Editing a minibinder against a DUF5082 domain-containing protein from Staphylococcus aureus

Target sequence: MNSAQTIIEDFNSEKKTYDGIEIEKNQWSGQTRNKSDDNRTNLNTSIDKYKEKFDKALNQMKKDLENLESKIEGVETDISNIAAEIQNIDRQL

Starting binder sequence: DEDEEAKEQKKIIKKLKKIAKIVLKIIKALKKASKGNKNLVELADAAAEIVKLMIKQFDLYEEDDVDVDEMLKSIRKLLRSALKLVIKLAQEMN

Here is the predicted structure of the unmutated complex.
Amino acid sequence: MNSAQTIIEDFNSEKKTYDGIEIEKNQWSGQTRNKSDDNRTNLNTSIDKYKEKFDKALNQMKKDLENLESKIEGVETDISNIAAEIQNIDRQL
Amino acid sequence: DEDEEAKEQKKIIKKLKKIAKIVLKIIKALKKASKGNKNLVELADAAAEIVKLMIKQFDLYEEDDVDVDEMLKSIRKLLRSALKLVIKLAQEMN
Repeated sequence: MNSAQTIIEDFNSEKKTYDGIEIEKNQWSGQTRNKSDDNRTNLNTSIDKYKEKFDKALNQMKKDLENLESKIEGVETDISNIAAEIQNIDRQL
Repeated sequence: DEDEEAKEQKKIIKKLKKIAKIVLKIIKALKKASKGNKNLVELADAAAEIVKLMIKQFDLYEEDDVDVDEMLKSIRKLLRSALKLVIKLAQEMN
């Protein structure tokens, strides 16, 4: 898996598969089953929060890249202005 | 027959718990390496919570000798996929 998009899609697919698996109460019941159901609910909530935090981190990375690109453009502008100033000095002899 | 399946499932659960504990150590190491990046630290904490809840789920399955082979296969794949996400993001941010 080489791209973040592919890994996200795999994660979403595995979550969907996990969510769809049920153990019938005639196979398993009682206090331990009830604890398992509660824990599974907590796990699903934590998986949703994990995905939200991943999306947030990815969006911040995109913003940081945009900020870096803007700084590079600013440096290029400064270099151009310096070059023009040097040319003006040369004209003054 | 059922005793043999329960015995085999207990072995699988013990292996998955060992793997999950190793994954938890890896996530903690990624968290330390990510100091100064609040979003990556928060992501590592969320991944650790998932792994801790998976370990608790394994403990509960082990208690009652429930036939959960399909569930165990799915949890293993989900654990692997969650770890790939953390590693991929850490690689791209560094």

All structures and binding changes here are computed from modelled interfaces rather than measured.

The first mutant carries p.Glu49Gln, in the binder's second helix, where the glutamate only grazes target Ser46. It ranks level with the starting design, which remains the template for further edits. Glutamine grazes the same serine, so the charge at this peripheral position seems to matter little.

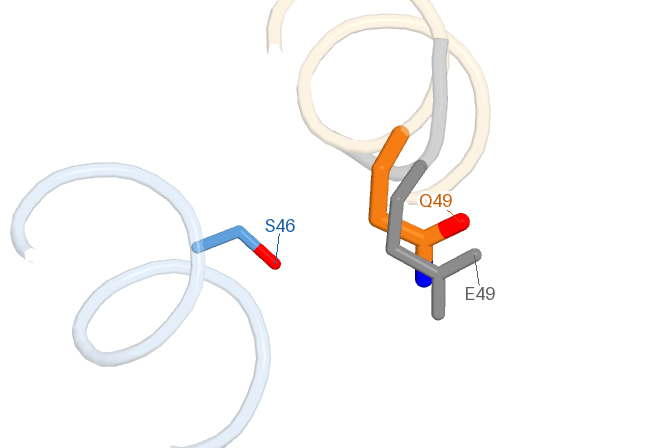
The p.Glu49Gln edit beside target Ser46, with the old side chain gray, the new one orange and target residues blue. Each close-up shows one of several predicted models, with close polar atoms joined by dashes; the text counts only contacts that most of the models share.

In the third helix, p.Ser74Trp replaces a serine that rests against target Tyr18 and hydrogen-bonds to its backbone. This mutant ranks lower. Tryptophan spreads over target Glu14, Thr17, Tyr18 and Ile21, but the hydrogen bond is gone, and the wider contact apparently does not make up for it.

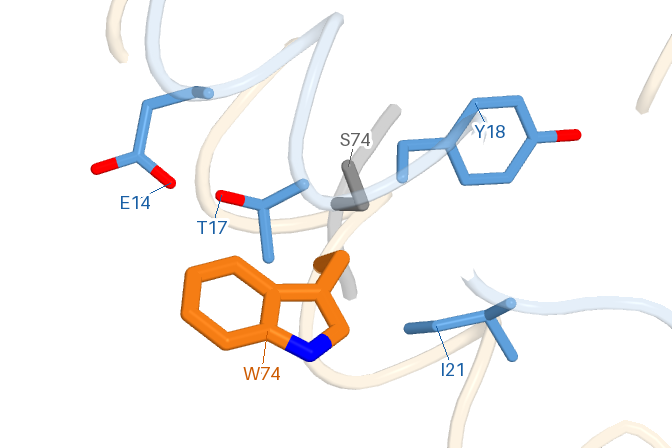
The p.Ser74Trp edit with target Glu14, Thr17, Tyr18 and Ile21.

Binder Leu60, late in the second helix, lies against target Thr32, Lys35 and Ser36. The edit p.Leu60Asp is predicted to diminish binding sharply. No reliable bound arrangement emerges, so the new contacts are unknown. Although these neighbors are polar, leucine probably covers their carbon atoms, where a short, charged side chain would be costly to bury.

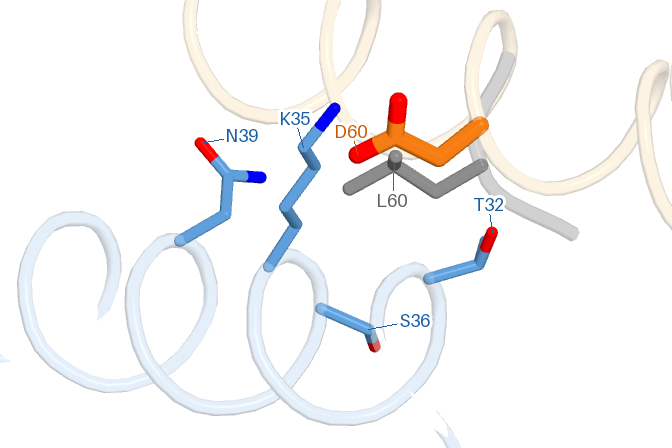
The p.Leu60Asp mutant laid onto the earlier design's pose, with target Thr32, Lys35, Ser36 and Asn39.

With p.Leu78Ala, the third helix gives up a leucine that touches target Phe11, Glu14 and Lys15. The mutant ranks far lower, and its placement on the target is also uncertain. A methyl group likely leaves a gap where leucine covered the phenylalanine ring.

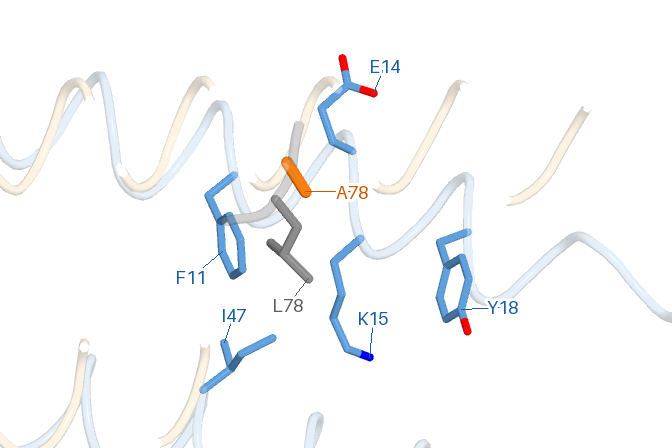
The p.Leu78Ala edit with target Phe11, Glu14, Lys15, Tyr18 and Ile47.

The edit p.Glu70Asn shortens and neutralizes a third-helix residue that leans on target Ile21. Predicted binding is essentially unchanged, and the template stays. Asparagine still reaches the isoleucine, suggesting that this contact needs neither the charge nor the extra length.

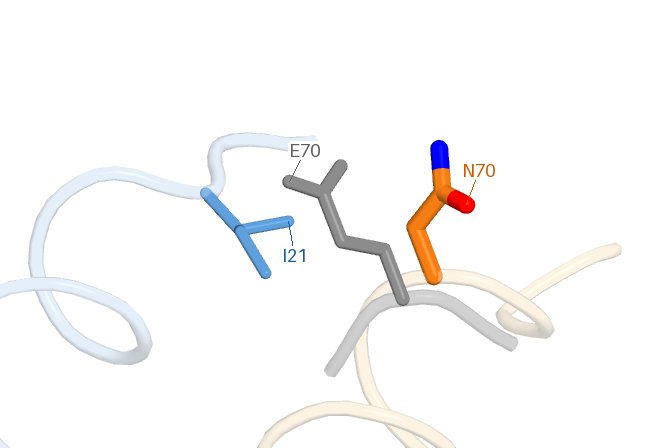
The p.Glu70Asn edit beside target Ile21.

Its neighbor, binder Met71, sits against target Tyr18 and Ile21. The p.Met71Gln mutant ranks higher and becomes the template. Glutamine hydrogen-bonds to the backbone of target Ile21 and nestles against that residue and Ile23, while binder Leu60 gains contact with target Asn39. Loops often leave backbone groups free to pair, and an amide with about methionine's reach plausibly takes advantage of that here.

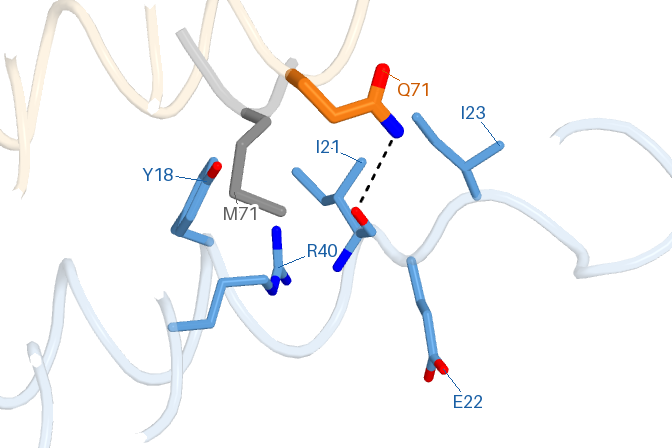
The p.Met71Gln edit with target Tyr18, Ile21, Glu22, Ile23 and Arg40.

Next, p.Leu78Phe puts a ring in place of the leucine that meets target Phe11, Glu14 and Lys15. This is predicted to diminish binding. Phenylalanine keeps those partners and adds target Ile47, but binder Leu85 loses target Ile8. The ring may nudge the helix out of position. Together with the alanine result, this suggests a space sized for leucine.

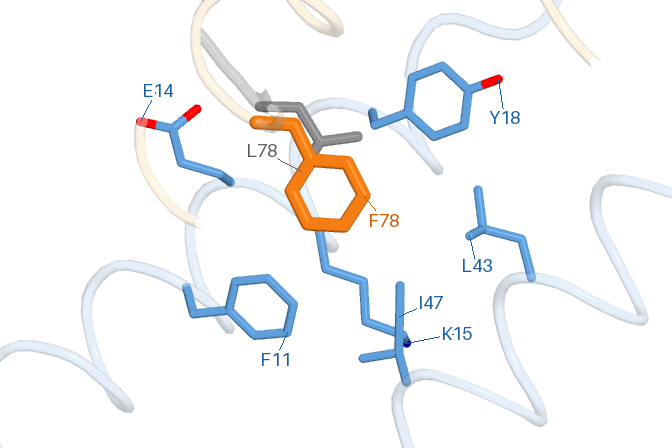
The p.Leu78Phe edit with target Phe11, Glu14, Lys15, Tyr18, Leu43 and Ile47.

One turn along, p.Ser81Leu changes a serine that touches target Phe11. The edit is predicted to boost binding greatly, and it joins Gln71 in the template. Leucine contacts target Asp10 as well as Phe11, and probably shields the aromatic ring from water better than a small polar residue can. Farther away, binder Met54 meets target Leu43, binder Ala46 meets target Lys53, and binder Glu63 hydrogen-bonds to target Thr32. These gains come despite the loss of binder Glu42's salt bridge to target Lys53 and binder Leu78's contact with target Lys15.

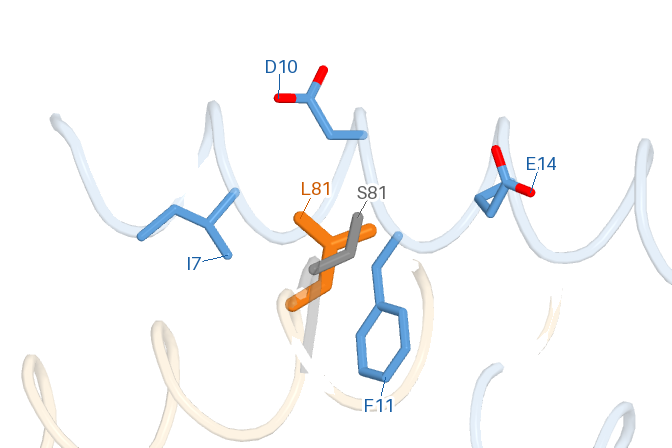
The p.Ser81Leu edit with target Ile7, Asp10, Phe11 and Glu14.

Binder Leu60 now touches target Thr32, Lys35, Ser36 and Asn39, and p.Leu60Tyr makes it aromatic. The mutant ranks far below the template. Tyrosine keeps the same partners, but binder Glu63 loses its hydrogen bond to target Thr32, and binder Met54 and Val68 part from target Leu43 and Ile23, respectively. The ring may prop the surfaces apart. Given the aspartate result too, the site seems to prefer a medium-sized aliphatic residue.

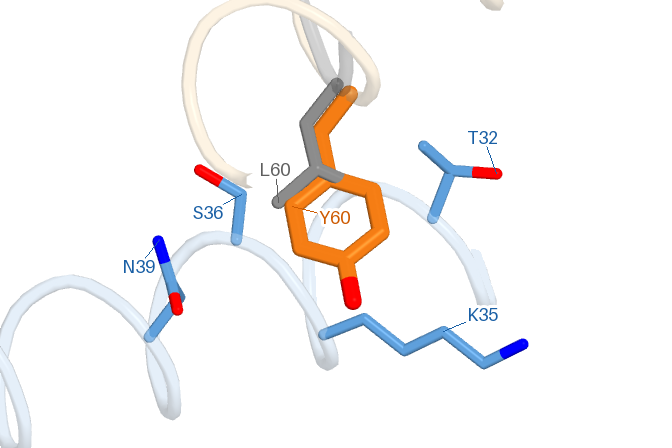
The p.Leu60Tyr edit with target Thr32, Lys35, Ser36 and Asn39.

In the second helix, p.Ile50Val trims one carbon from a residue lodged among target Phe11, Ser46, Ile47 and Tyr50. It ranks lower. Valine no longer reaches Phe11, and binder Met54 loses that ring too. Binder Glu42 regains its salt bridge to target Lys53, but filling the hydrophobic center appears to count for more.

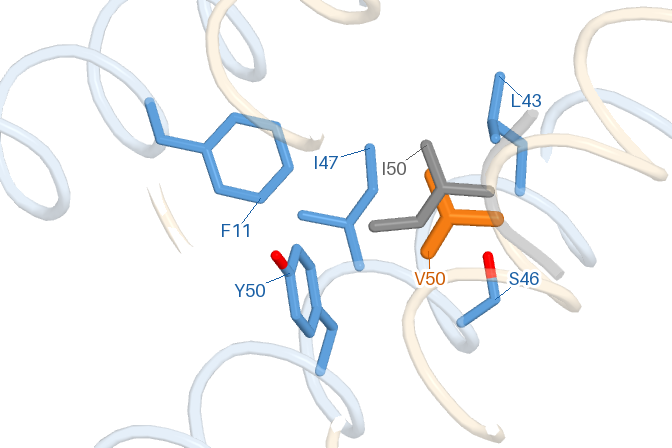
The p.Ile50Val edit with target Phe11, Leu43, Ser46, Ile47 and Tyr50.

Near the binder's C-terminus, p.Glu92Ala removes a glutamate that has no consistent contact with the target. Predicted binding is greatly diminished. Alanine makes no stable contact either. Binder Lys88 gains a hydrogen bond to target Ser3, while binder Met54, Glu63 and Val68 each lose an interaction, but these scattered shifts do not explain so large a drop.

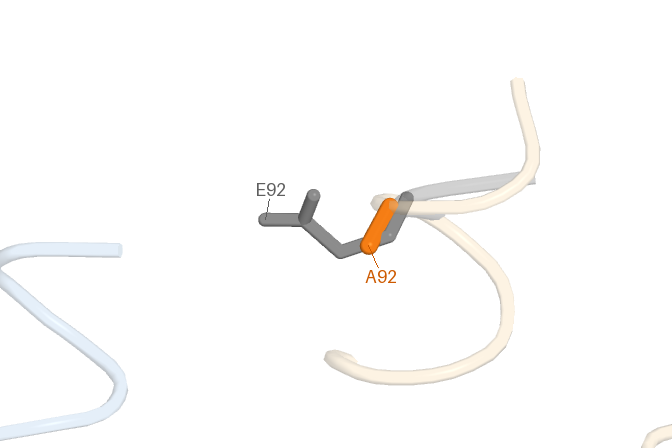
The p.Glu92Ala edit, with no target residue close enough to draw.

The edit p.Asp65Pro falls in the loop between the binder's second and third helices, at an aspartate with no lasting hold on the target. This mutant ranks much lower. Proline also stays clear of the target, but nearby binder Val68 loses target Ile23 and Trp28, even as binder Val66 picks up Ile23. Proline restricts backbone angles and may reshape a loop that positions these valines.

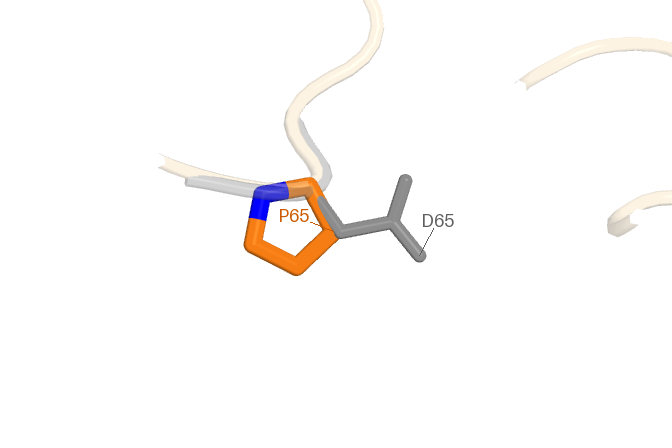
The p.Asp65Pro edit, with no target residue near enough to show.

Binder Ile75, in the third helix, presses against target Tyr18, and p.Ile75Leu swaps it for its isomer. The change is predicted to diminish binding. Leucine still touches the tyrosine, but binder Ile50 and Met54 both lose target Phe11, among other shifts. Moving the side chain's branch point may alter how the binder's helices sit together on the target.

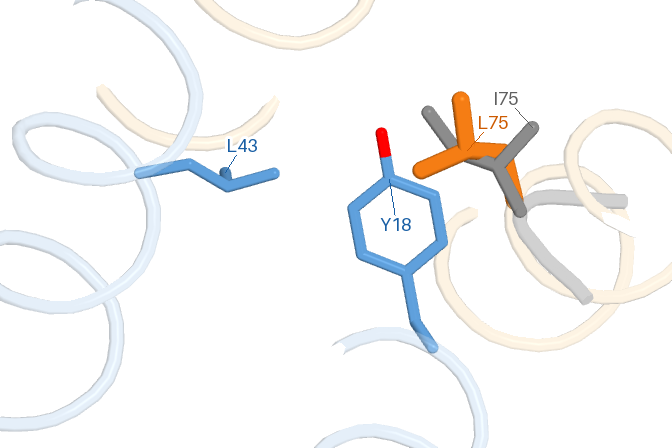
The p.Ile75Leu edit with target Tyr18 and Leu43.

With p.Leu79Ala, the third helix loses a leucine that makes no regular contact with the target. The mutant ranks far lower. Alanine makes none either, and binder Met54 loses target Phe11. The contacts alone do not account for the size of the effect; the leucine may support the binder's own core.

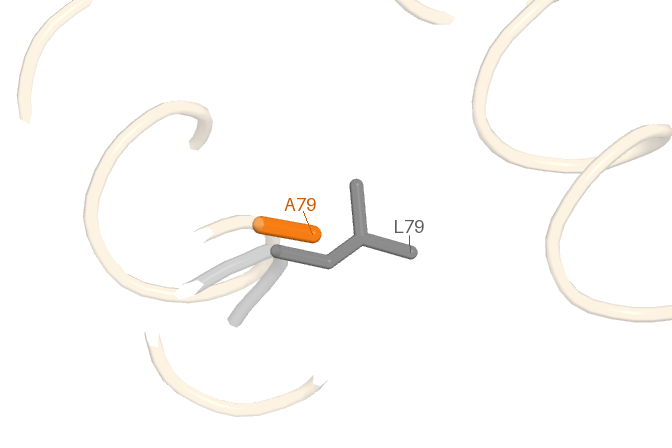
The p.Leu79Ala edit, with no target residue within drawing range.

The edit p.Leu81Gly removes the binder side chain that covers target Asp10 and Phe11. A steep fall in binding is predicted. Glycine scarcely reaches Phe11, and binder Met54, Glu63 and Val68 lose interactions, though a few new ones form elsewhere. Leucine outranks both serine and glycine here, which points to a need for hydrophobic bulk. Glycine's flexibility may also weaken the helix.

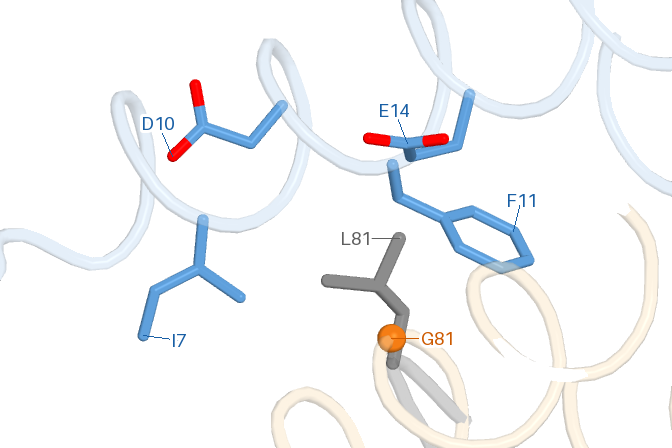
The p.Leu81Gly edit with target Ile7, Asp10, Phe11 and Glu14.

In p.Ile75Ala, the binder isoleucine resting on target Tyr18 shrinks to alanine. This mutant ranks far beneath the template. Alanine only brushes the tyrosine, and binder Met54, Leu60 and Val68 lose target Phe11, Asn39 and Trp28, respectively. Since leucine costs less than alanine, both volume and shape appear to matter here.

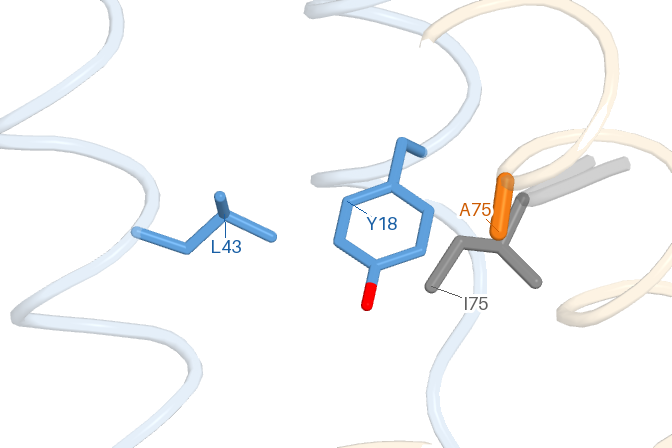
The p.Ile75Ala edit with target Tyr18 and Leu43.

Binder Leu53, in the second helix, lies against target Asn42 and Leu43 and makes a backbone hydrogen bond with target Asn39. The edit p.Leu53Tyr is predicted to diminish binding substantially. Tyrosine retains these interactions and adds target Ser46, yet binder Ala46, Met54 and Glu63 lose interactions with target Lys53, Leu43 and Thr32, respectively. The larger ring probably disturbs the fit along this helix.

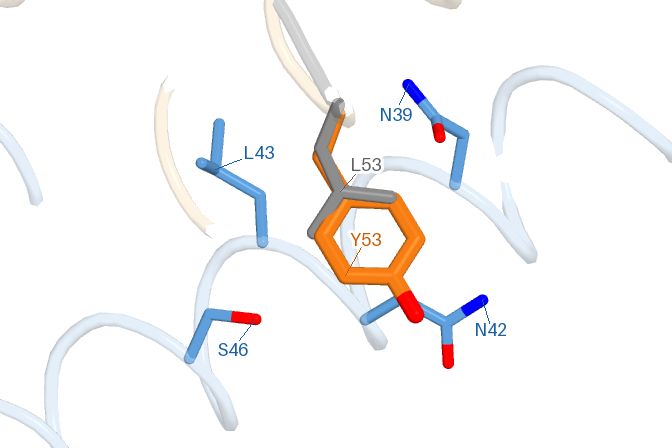
The p.Leu53Tyr edit with target Asn39, Asn42, Leu43 and Ser46.

The best design carries p.Met71Gln and p.Ser81Leu. It ranks far higher than the starting design, and its interface is predicted with confidence.

Final binder sequence: DEDEEAKEQKKIIKKLKKIAKIVLKIIKALKKASKGNKNLVELADAAAEIVKLMIKQFDLYEEDDVDVDEQLKSIRKLLRLALKLVIKLAQEMN

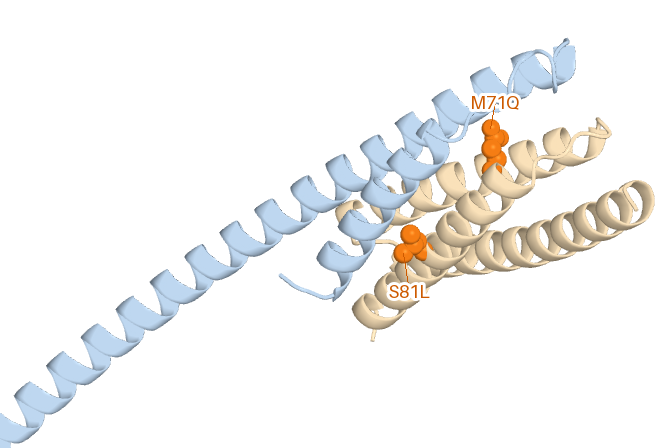
The whole final complex, with the target pale blue, the binder pale orange and the side chains that differ from the start as orange spheres.

The predictions favor a binder that covers target Phe11 with closely fitted aliphatic side chains: isoleucine at binder position 50 and leucines at 78 and 81, with Met54 and Leu85 alongside. They also favor binder Ile75 against target Tyr18, binder Leu53 against target Asn42 and Leu43, and binder Leu60 across the stretch from target Thr32 to Asn39. Polar groups suit places where they find a hydrogen-bond partner, as binder Gln71 does at the backbone of target Ile21 and binder Ser74 does at target Glu14 in the final model. Binder positions 49 and 70 tolerate neutral amides.

The predictions disfavor aromatic replacements at binder positions 53, 60, 74 and 78, even when they touch more of the target. They also argue against shrinking the fitted hydrophobic residues, placing aspartate at 60 or putting proline at 65. Binder Leu79 and Glu92 are best kept too, although neither makes a steady contact with the target.